# Antibody Fv designs against a DUF6314 domain-containing protein

The target is a bacterial DUF6314 domain-containing protein: MFDLWQELQKINHYHYQSQPGANSVMGWAGAGSGDVTCELDDQQTLYFKEAGQFTLQQNGYTVDTQNEFIWQRLNEHQIKLLHSRFGRNNAVELFVLSYHAETQQWISDAAHVCADDLYSSTVQWQDNAVEFSWTITGPRKQENLHYRYTR

The starting Fv, with each chain numbered sequentially: VH: QVQLQESGPGLVKPSETLSLTCTVSGYFINSGYAWGWIRQPPGKGLEWIGSIDASGKTYYNPSLKTRVTISVDTSKNQFSLKLSSVTAADTAVYYCARVHEDSWITVQIYNRRFDIWGQGTMVTVSS VL: QSALTQPPSASGSPGQSVTISCTGTSSNIGLSNYVSWYQQHPGKAPKLMIYEASERPSGVPDRFSGSKSGNTASLTVSGLQAEDEADYYCSSDTINNNLVFGGGTKLTVL

Structure prediction before any mutation:
């Protein structure tokens, strides 16, 4: 079994790709990369701080980026994903990822609803990396985001 | 209904610090929006000063960034502006505003708009 | 000087249409559909009229419309009315995490 909780604690780097669909009026097409700093709190909560740069596909411009996910272990087969947009003390719950043995993937149990947009994800182990894929769909969005987390 | 009200001195001496507070009513300041300051010199256009998001991260106009501090006091449901070393060029009407941003998951997208404004307060810099 | 260029004035007669332009660069207007328009009557705070290039907030009449092509955004006011006489400002985020306004356009209803 792919032990997502243990592998997340070993991550030091990310690569990120964003490919908005043809009808998306939001999001930027491009790629980014940077460092991941992991902080384990109470052994059930992992703060996953990302810092790096993002390069726009259309013109090559680069911007600095920061992001922070919060991974919370519920049990051996379920991990809750949160975001610290409003600070760590007001973390926003996104969804629970559950392990599916038939596909060897961690999959969001229910889509996160933000306004009219739906957010869902899958996580898998491939080529010594954690592959974390997002699907975002809504009236004005159709995006696929792809993280590759490495040691 | 959400309302924003600027308060602070209408007269500030050159070289001193301009200090303004915006009181938010009808909405909790730490509930997802960012909060910003915009100014308008008499007879001139609008100039963005800066904003602060719910996590406490600040964004400042590069032309002002060495002199600007924006902060939030959640216990008073207020946010504030301090602009140091003022001159006559800082004479303006100062507005506070609620800042709507794009999806928080897509922090690489910088889409800010000001959907609720205070009435504005005139600040004159003069000896 | 503003990073976004607007004509200083525009005019039209009641019932006509007027279009106000806002021209920037590929690092702001041309980057995305993230353009807003504000209406400001004398002595009043600005009011958001258009966001994301073409969307209207609740309560804004549908005779206000927005569009964007390349590095130029446009605000069109159709069926011009006396109360539309005001200053109009565009705004855009930039690639450098700055927000800029246009210089403003005074719309006169003749």
């Amino acid at each position: 079994m792919f032990d997502l909780w243990q592998e997340l604690q070993k991550i030091n780097h990310y690569h990120y790709q964003s490919q908005p669909g043809a009808n998306s009026v939001m999001g930027w097409a491009g790629a980014g990369s940077g460092d991941v700093t992991c902080e384990l709190d109470d052994q059930q909560t992992l703060y996953f701080k990302e810092a790096g740069q993002f390069t726009l596909q259309q013109n090559g411009y680069t911007v600095d980026t920061q992001n922070e996910f919060i991974w919370q272990r519920l049990n051996e087969h379920q991990i809750k994903l949160l975001h610290s947009r409003f600070g760590r003390n007001n973390a926003v719950e996104l969804f629970v990822l559950s392990y599916h043995a038939e596909t060897q993937q961690w999959i969001s149990d229910a889509a996160h609803v933000c306004a009219d947009d739906l957010y869902s994800s899958t996580v898998q182990w491939q080529d010594n990396a954690v592959e974390f894929s997002w699907t975002i769909t809504g009236p004005r969005k159709q995006e696929n985001l792809h993280y590759r987390y490495t040691r | 209904q959400v309302q924003l009200q600027e308060s602070g001195p209408g007269l500030v001496k050159p070289s001193e610090t301009l200090s303004l507070t915006c009181t938010v009513s009808g909405y909790f300041i730490n509930s997802g929006y960012a909060w910003g300051w915009i100014r308008q010199p008499p007879g001139k256009g609008l100039e963005w000063i800066g904003s602060i998001d719910a996590s406490g991260k600040t964004y400042y106009n590069p032309s002002l960034k060495t002199r600007v501090t924006i902060s939030v006091d959640t216990s008073k449901n207020q946010f504030s502006l301090k602009l140091s070393s003022v001159t006559a060029a800082d004479t303006a009407v100062y507005y506070c505003a609620r800042v709507h941003e794009d999806s928080w998951i897509t922090v690489q997208i910088y889409n800010r708009r000001f959907d609720i404004w205070g009435q504005g307060t005139m600040v004159t810099v003069s000896s | 000087q503003s990073a976004l260029t607007q004509p200083p004035s525009a005019s039209g007669s009641p019932g006509q249409s007027v279009t106000i332009s806002c021209t920037g660069t590929s690092s702001n207007i041309g980057l995305s559909n993230y353009v807003s328009w504000y209406q400001q009557h004398p002595g009043k705070a600005p009011k958001l009229m258009i966001y994301e290039a073409s969307e209207r907030p609740s309560g804004v009449p549908d005779r206000f419309s927005g569009s964007k092509s390349g590095n130029t955004a446009s605000l069109t006011v159709s069926g011009l009315q006396a109360e539309d006489e005001a200053d109009y400002y565009c705004s855009s985020d930039t690639i450098n995490n700055n927000l800029v306004f246009g210089g403003g356009t005074k719309l006169t209803v003749l």

Nothing here is measured in the lab; all structures and changes in binding are a model's predictions.

## Heavy-chain Gly32Arg/Ser103Phe

This design is predicted to bind far better than the start and becomes the running best. The starting Fv has no reliable placement on the target. Now heavy-chain Arg32 in CDR-H1 rests against target Phe86, and heavy-chain Phe103 in CDR-H3 meets target His83, Arg85, Phe86, Val92 and Leu94. The larger side chains probably supply packing surface, though their contributions cannot be separated.

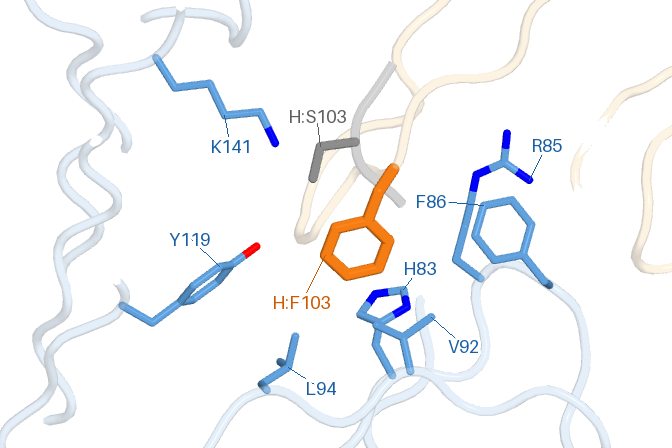
Heavy-chain Ser103Phe, with the old side chain gray, the new one orange, and target residues including His83, Arg85 and Phe86 blue. These views use one predicted model apiece and draw its polar contacts as dashes; some don't hold up in repeat predictions, and the text doesn't count them.

## Heavy-chain Asp102Ile and light-chain Ser32Phe

Predicted binding is far worse, and the running best stands. Heavy-chain Ile102 still touches target Met26, but the backbone hydrogen bond to target Arg85 disappears, and heavy-chain Trp104 leaves target His83 and Arg85. Light-chain Phe32 in CDR-L1 covers target Trp28 more fully than serine does, apparently without offsetting the disturbance to CDR-H3.

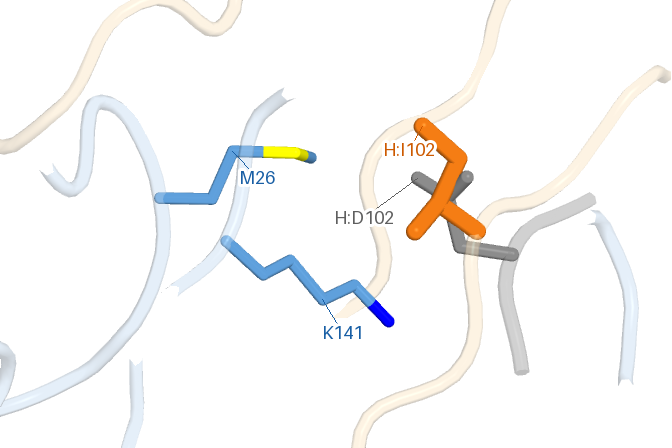
Heavy-chain Asp102Ile beside target Met26 and Lys141.

## Heavy-chain Ile105Leu/Thr106Leu

The pair is predicted to bind worse and is dropped. Heavy-chain Ile105 sits among target Phe69, Tyr119, Trp134, Ile136 and Leu145, its backbone hydrogen-bonded to target Asn67 and His83. Leucine loses those bonds and some of that packing, while heavy-chain Leu106 gains backbone bonds to target Tyr16 and Asn67. Both original residues are beta-branched, which may help shape the loop.

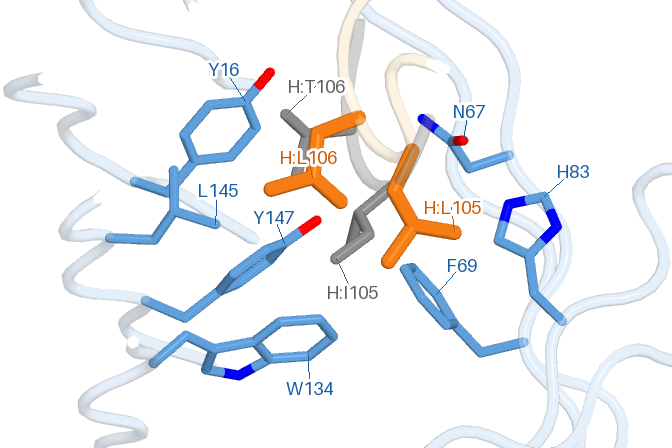
Heavy-chain Ile105Leu/Thr106Leu with target Tyr16, Asn67, Phe69 and Trp134.

## Heavy-chain Ile105Asn and light-chain Ile95Leu

These replacements make predicted binding far worse and are discarded. The model can no longer place the Fv with confidence. Putting polar asparagine into the hydrophobic pocket around target Phe69 and Trp134 is a plausible cause, although the CDR-L3 replacement also alters a residue touching target Trp28, Phe54 and Val63.

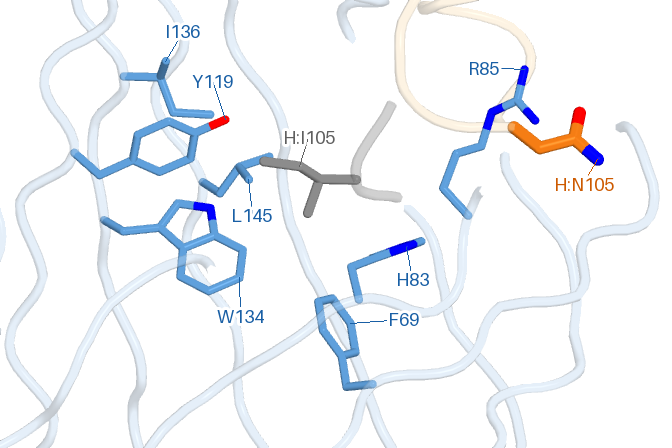
Heavy-chain Ile105Asn laid onto the running best's pose, near target Phe69, Trp134 and Ile136.

## Heavy-chain Glu101Thr/Asp102Tyr/Ile105Tyr

This design is predicted to bind worse than the running best, which stays. Heavy-chain Thr101 gives up glutamate's salt bridge to target Arg85, while heavy-chain Tyr102 hydrogen-bonds to target Asp117 and Lys141. Heavy-chain Tyr105 contacts target Val92, Leu94 and His112 instead of Phe69, Trp134 and Ile136, suggesting that its ring fits the pocket poorly. The pose shifts, and heavy-chain Asp53 also loses its salt bridge to target Arg85.

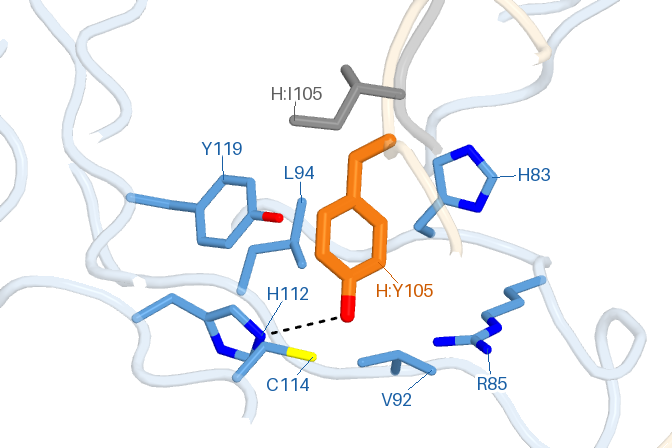
Heavy-chain Ile105Tyr with target His83, Leu94, His112 and Tyr119.

## Heavy-chain Glu101His and light-chain Leu31Ser

Far worse predicted binding rules out this pair, and no dependable pose emerges. Histidine removes the negative charge paired with target Arg85, and serine removes the hydrophobic side chain lying against target Trp28 and Leu56. Either loss could matter.

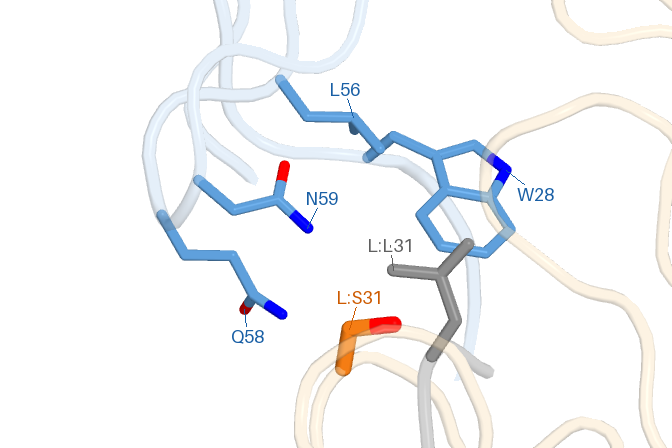
Light-chain Leu31Ser near target Trp28 and Leu56.

## Light-chain Ser27Gly/Leu31Thr/Ile95Val

With these smaller residues, the Fv is predicted to bind worse, so none is kept. Light-chain Thr31 retains target Trp28 but loses Leu56, light-chain Val95 trades target Phe54 for Leu56 and Tyr61, and light-chain Gly27 only grazes target Asn59. Shorter side chains may cover this hydrophobic patch less well.

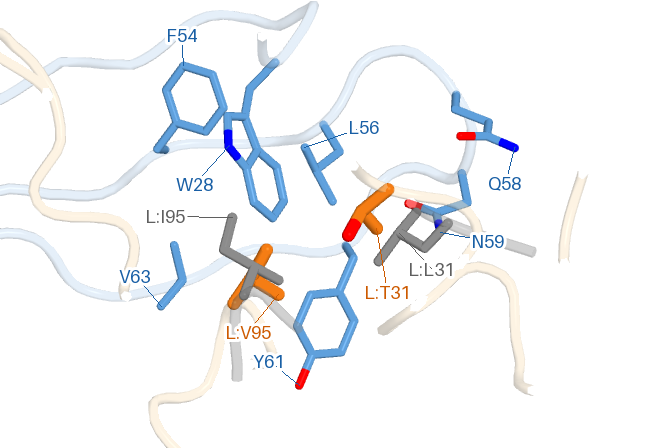
Light-chain Leu31Thr/Ile95Val with target Trp28, Phe54, Leu56 and Tyr61.

## Heavy-chain Val107Ile and light-chain Ser26Thr/Leu31Tyr

Binding is predicted to be worse, leaving the running best unchanged. Heavy-chain Ile107 keeps target Phe54 but exchanges Trp28 for Tyr16 and Thr65. Light-chain Tyr31 merely brushes target Trp28 and Leu56, where leucine packs, and light-chain Thr26 makes only faint contact with target Tyr61. The added bulk seems not to improve the fit.

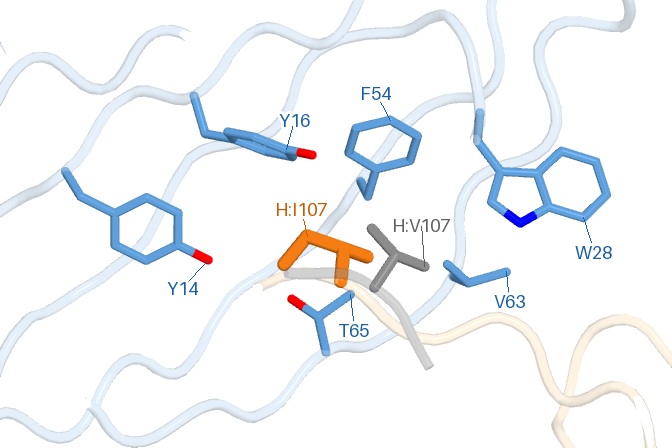
Heavy-chain Val107Ile among target Tyr16, Trp28, Phe54 and Thr65.

## Light-chain Asp93Thr/Ile95Asp

This pair is predicted to bind better and is carried forward. Light-chain Asp95 exchanges isoleucine's hydrophobic contacts for packing and a hydrogen bond with target Tyr61, whose hydroxyl is a natural partner for a carboxylate. Heavy-chain Trp104 gains target Gly27 and Trp28, while heavy-chain Phe103 loses target Val92 and Leu94. Light-chain position 93 has no consistent target contact before or after, but could act through loop shape.

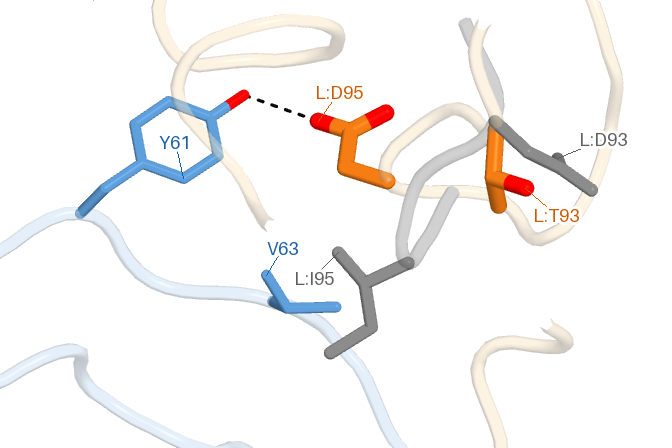
Light-chain Asp93Thr/Ile95Asp near target Tyr61 and Val63, with the old binder laid onto the new pose.

## Heavy-chain Arg32Trp/Phe103Tyr

The model predicts worse binding, and neither replacement is retained. Heavy-chain position 32 still meets target Phe86, and heavy-chain position 103 still meets target His83 and Arg85. The contacts do not explain the decline.

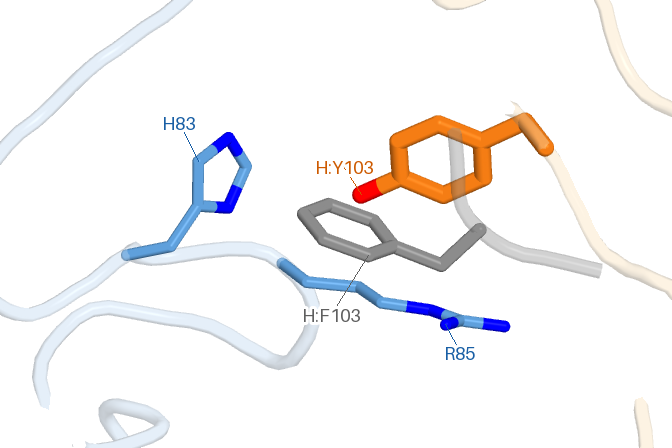
Heavy-chain Phe103Tyr beside target His83 and Arg85.

## Heavy-chain Arg32Gly/Phe103Thr/Trp104Lys

Predicted to bind better, this design becomes the running best. Heavy-chain Lys104 keeps tryptophan's packing against target Trp28 and Glu143, adding a salt bridge to Glu143 and hydrogen bonds to target Ser18 and the Gly27 backbone. These gains may outweigh the reduced packing elsewhere: heavy-chain Gly32 hardly reaches target Phe86, and heavy-chain Thr103 keeps target Arg85 but loses His83.

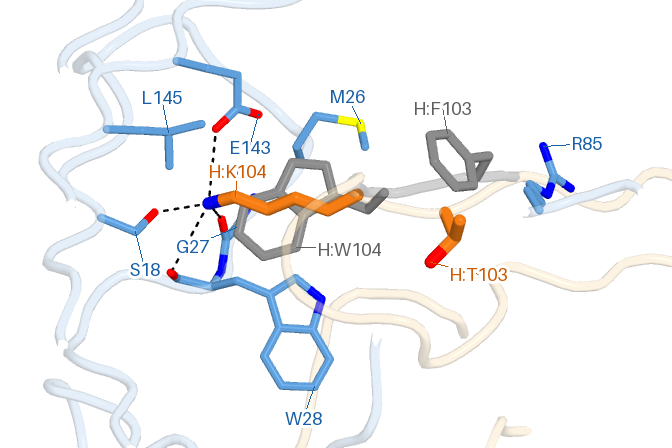
Heavy-chain Phe103Thr/Trp104Lys with target Ser18, Trp28, Arg85 and Glu143.

## Heavy-chain Val107Phe and light-chain Asn33Tyr/Tyr34Phe

This combination is predicted to bind far worse and is set aside. Its placement is uncertain, so only the old contacts offer clues. Phenylalanine may crowd the space that heavy-chain Val107 fills beside target Trp28 and Phe54. The light-chain replacements also remove groups that hydrogen-bond to target Trp28 and the Val25 backbone.

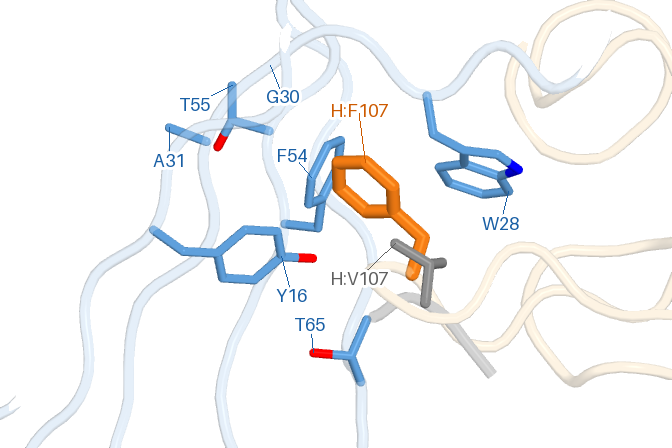
Heavy-chain Val107Phe laid onto the running best's pose, near target Tyr16, Trp28 and Phe54.

## Heavy-chain Ser55Gln and light-chain Tyr34Phe/Glu55Met

Here too, predicted binding is far worse, and the running best holds. Light-chain Met55 in CDR-L2 touches target Arg140 but cannot form glutamate's salt bridge, a plausible cost. Light-chain Phe34 stays against target Trp28 without tyrosine's hydrogen bond. Heavy-chain Gln55 in CDR-H2 adds a hydrogen bond to the target Phe86 backbone, which apparently does not compensate.

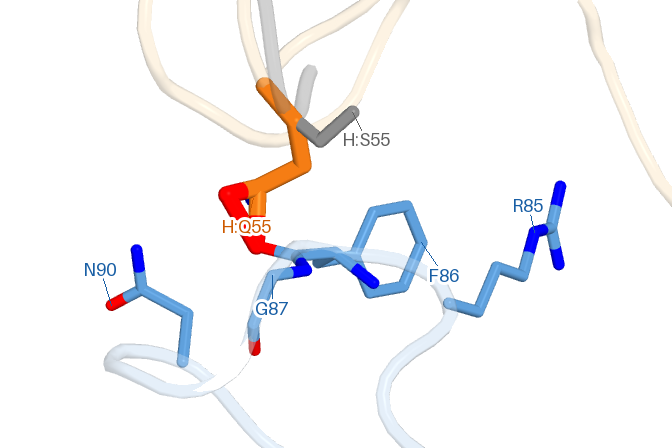
Heavy-chain Ser55Gln with target Arg85, Phe86 and Gly87.

## Heavy-chain Gly32Arg/Lys104Pro and light-chain Tyr34Met

The Fv is predicted to bind better, and all three replacements enter the running best. Heavy-chain Arg32 restores packing against target Phe86. Heavy-chain Pro104 and light-chain Met34 both keep contact with target Trp28 while shedding their predecessors' polar bonds, including the salt bridge to target Glu143. Those bonds therefore seem dispensable in this combination, perhaps because proline stiffens CDR-H3 in a suitable shape.

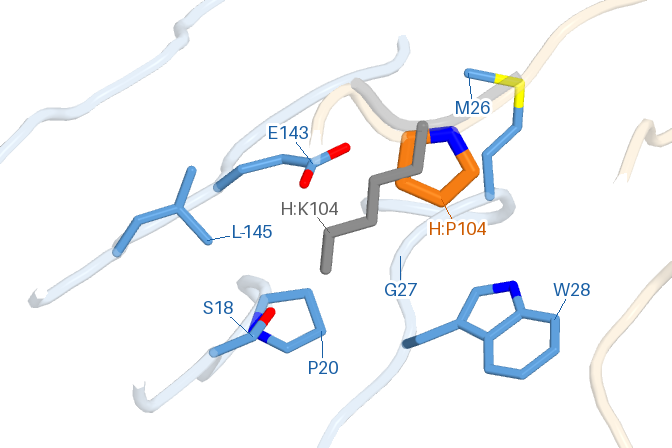
Heavy-chain Lys104Pro near target Ser18, Trp28 and Glu143.

## Heavy-chain Asp102Glu and light-chain Gly30Leu

Predicted binding is about the same, so the running best is retained. Heavy-chain Glu102 touches target Met26 as aspartate does. Light-chain Leu30 keeps the backbone bond to target Gln58 and adds packing against target Trp28, Leu56, Tyr61 and Val63. Rearranged CDR-H3 contacts, including heavy-chain Val107 leaving target Phe54, may cancel that gain.

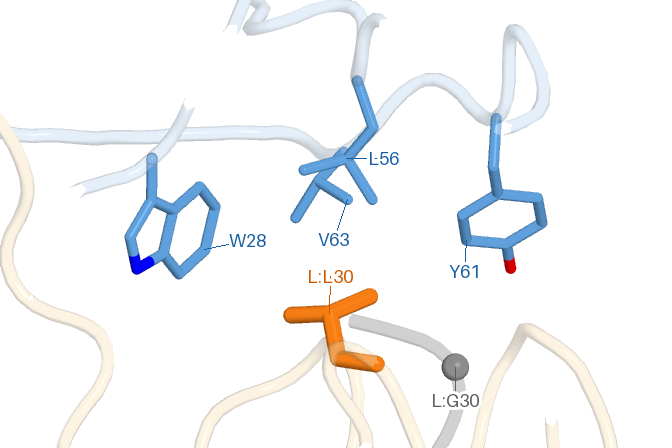
Light-chain Gly30Leu with target Trp28, Leu56, Tyr61 and Val63.

## Heavy-chain Arg32Ile and light-chain Asp95Ile

This design is predicted to bind far worse and is not kept. Heavy-chain Ile32 still meets target Phe86. Light-chain Ile95 lies against target Leu56, Tyr61 and Val63 but lacks aspartate's hydrogen bond to Tyr61, and light-chain Ser26 and Leu31 lose that ring too. This fits a preference for aspartate, although the heavy-chain replacement may share responsibility.

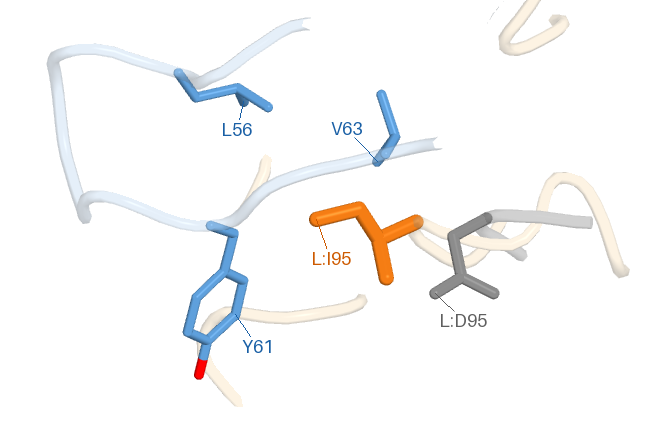
Light-chain Asp95Ile beside target Leu56, Tyr61 and Val63.

## Heavy-chain Gly32Arg/Ser103Thr/Trp104Pro and light-chain Tyr34Met/Asp93Thr/Ile95Asp

These accumulated replacements define the best design overall, which has a confidently modelled interface and is predicted to bind far better than the start.

Its sequence: VH: QVQLQESGPGLVKPSETLSLTCTVSGYFINSRYAWGWIRQPPGKGLEWIGSIDASGKTYYNPSLKTRVTISVDTSKNQFSLKLSSVTAADTAVYYCARVHEDTPITVQIYNRRFDIWGQGTMVTVSS VL: QSALTQPPSASGSPGQSVTISCTGTSSNIGLSNMVSWYQQHPGKAPKLMIYEASERPSGVPDRFSGSKSGNTASLTVSGLQAEDEADYYCSSTTDNNNLVFGGGTKLTVL

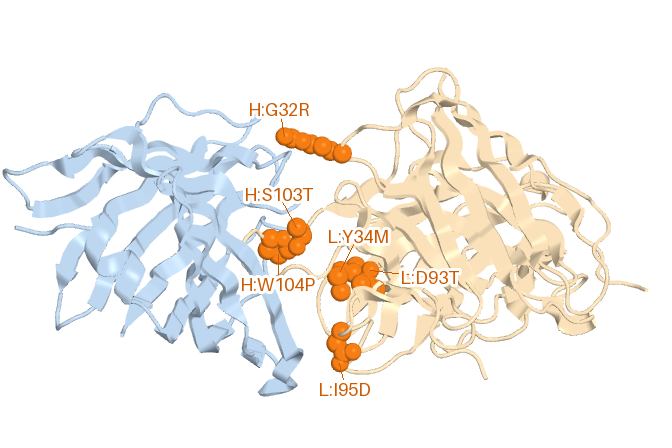
The whole final complex, with the target pale blue, the binder pale orange and side chains that differ from the start as orange spheres.

## What the predictions favor

Every design changes several residues together, so preferences at single positions are inferences. The predictions favor a CDR-H3 that carries the interface on compact, beta-branched side chains: heavy-chain Ile105 among target Phe69, Trp134 and Ile136, heavy-chain Thr106 against target Tyr16 and Tyr147, and heavy-chain Val107 against target Trp28 and Phe54. Further nonpolar residues surround target Trp28, namely heavy-chain Pro104 and Ile109 and light-chain Leu31 and Met34.

Around this core, they favor acidic residues: light-chain Asp95 at target Tyr61, light-chain Glu52 and Glu55 at target Arg140, and heavy-chain Glu101 near target Arg85, although its final contact is a backbone hydrogen bond. Heavy-chain Arg32 suits target Phe86, though glycine also appears in one improved design.

The predictions argue against replacing heavy-chain Ile105 or light-chain Leu31, enlarging heavy-chain Val107, or putting bulky hydrophobic residues at heavy-chain positions 32 and 102. They also disfavor removing the acids at heavy-chain position 101 and light-chain positions 55 and 95. Extra hydrophobic contact alone does not reliably improve predicted binding.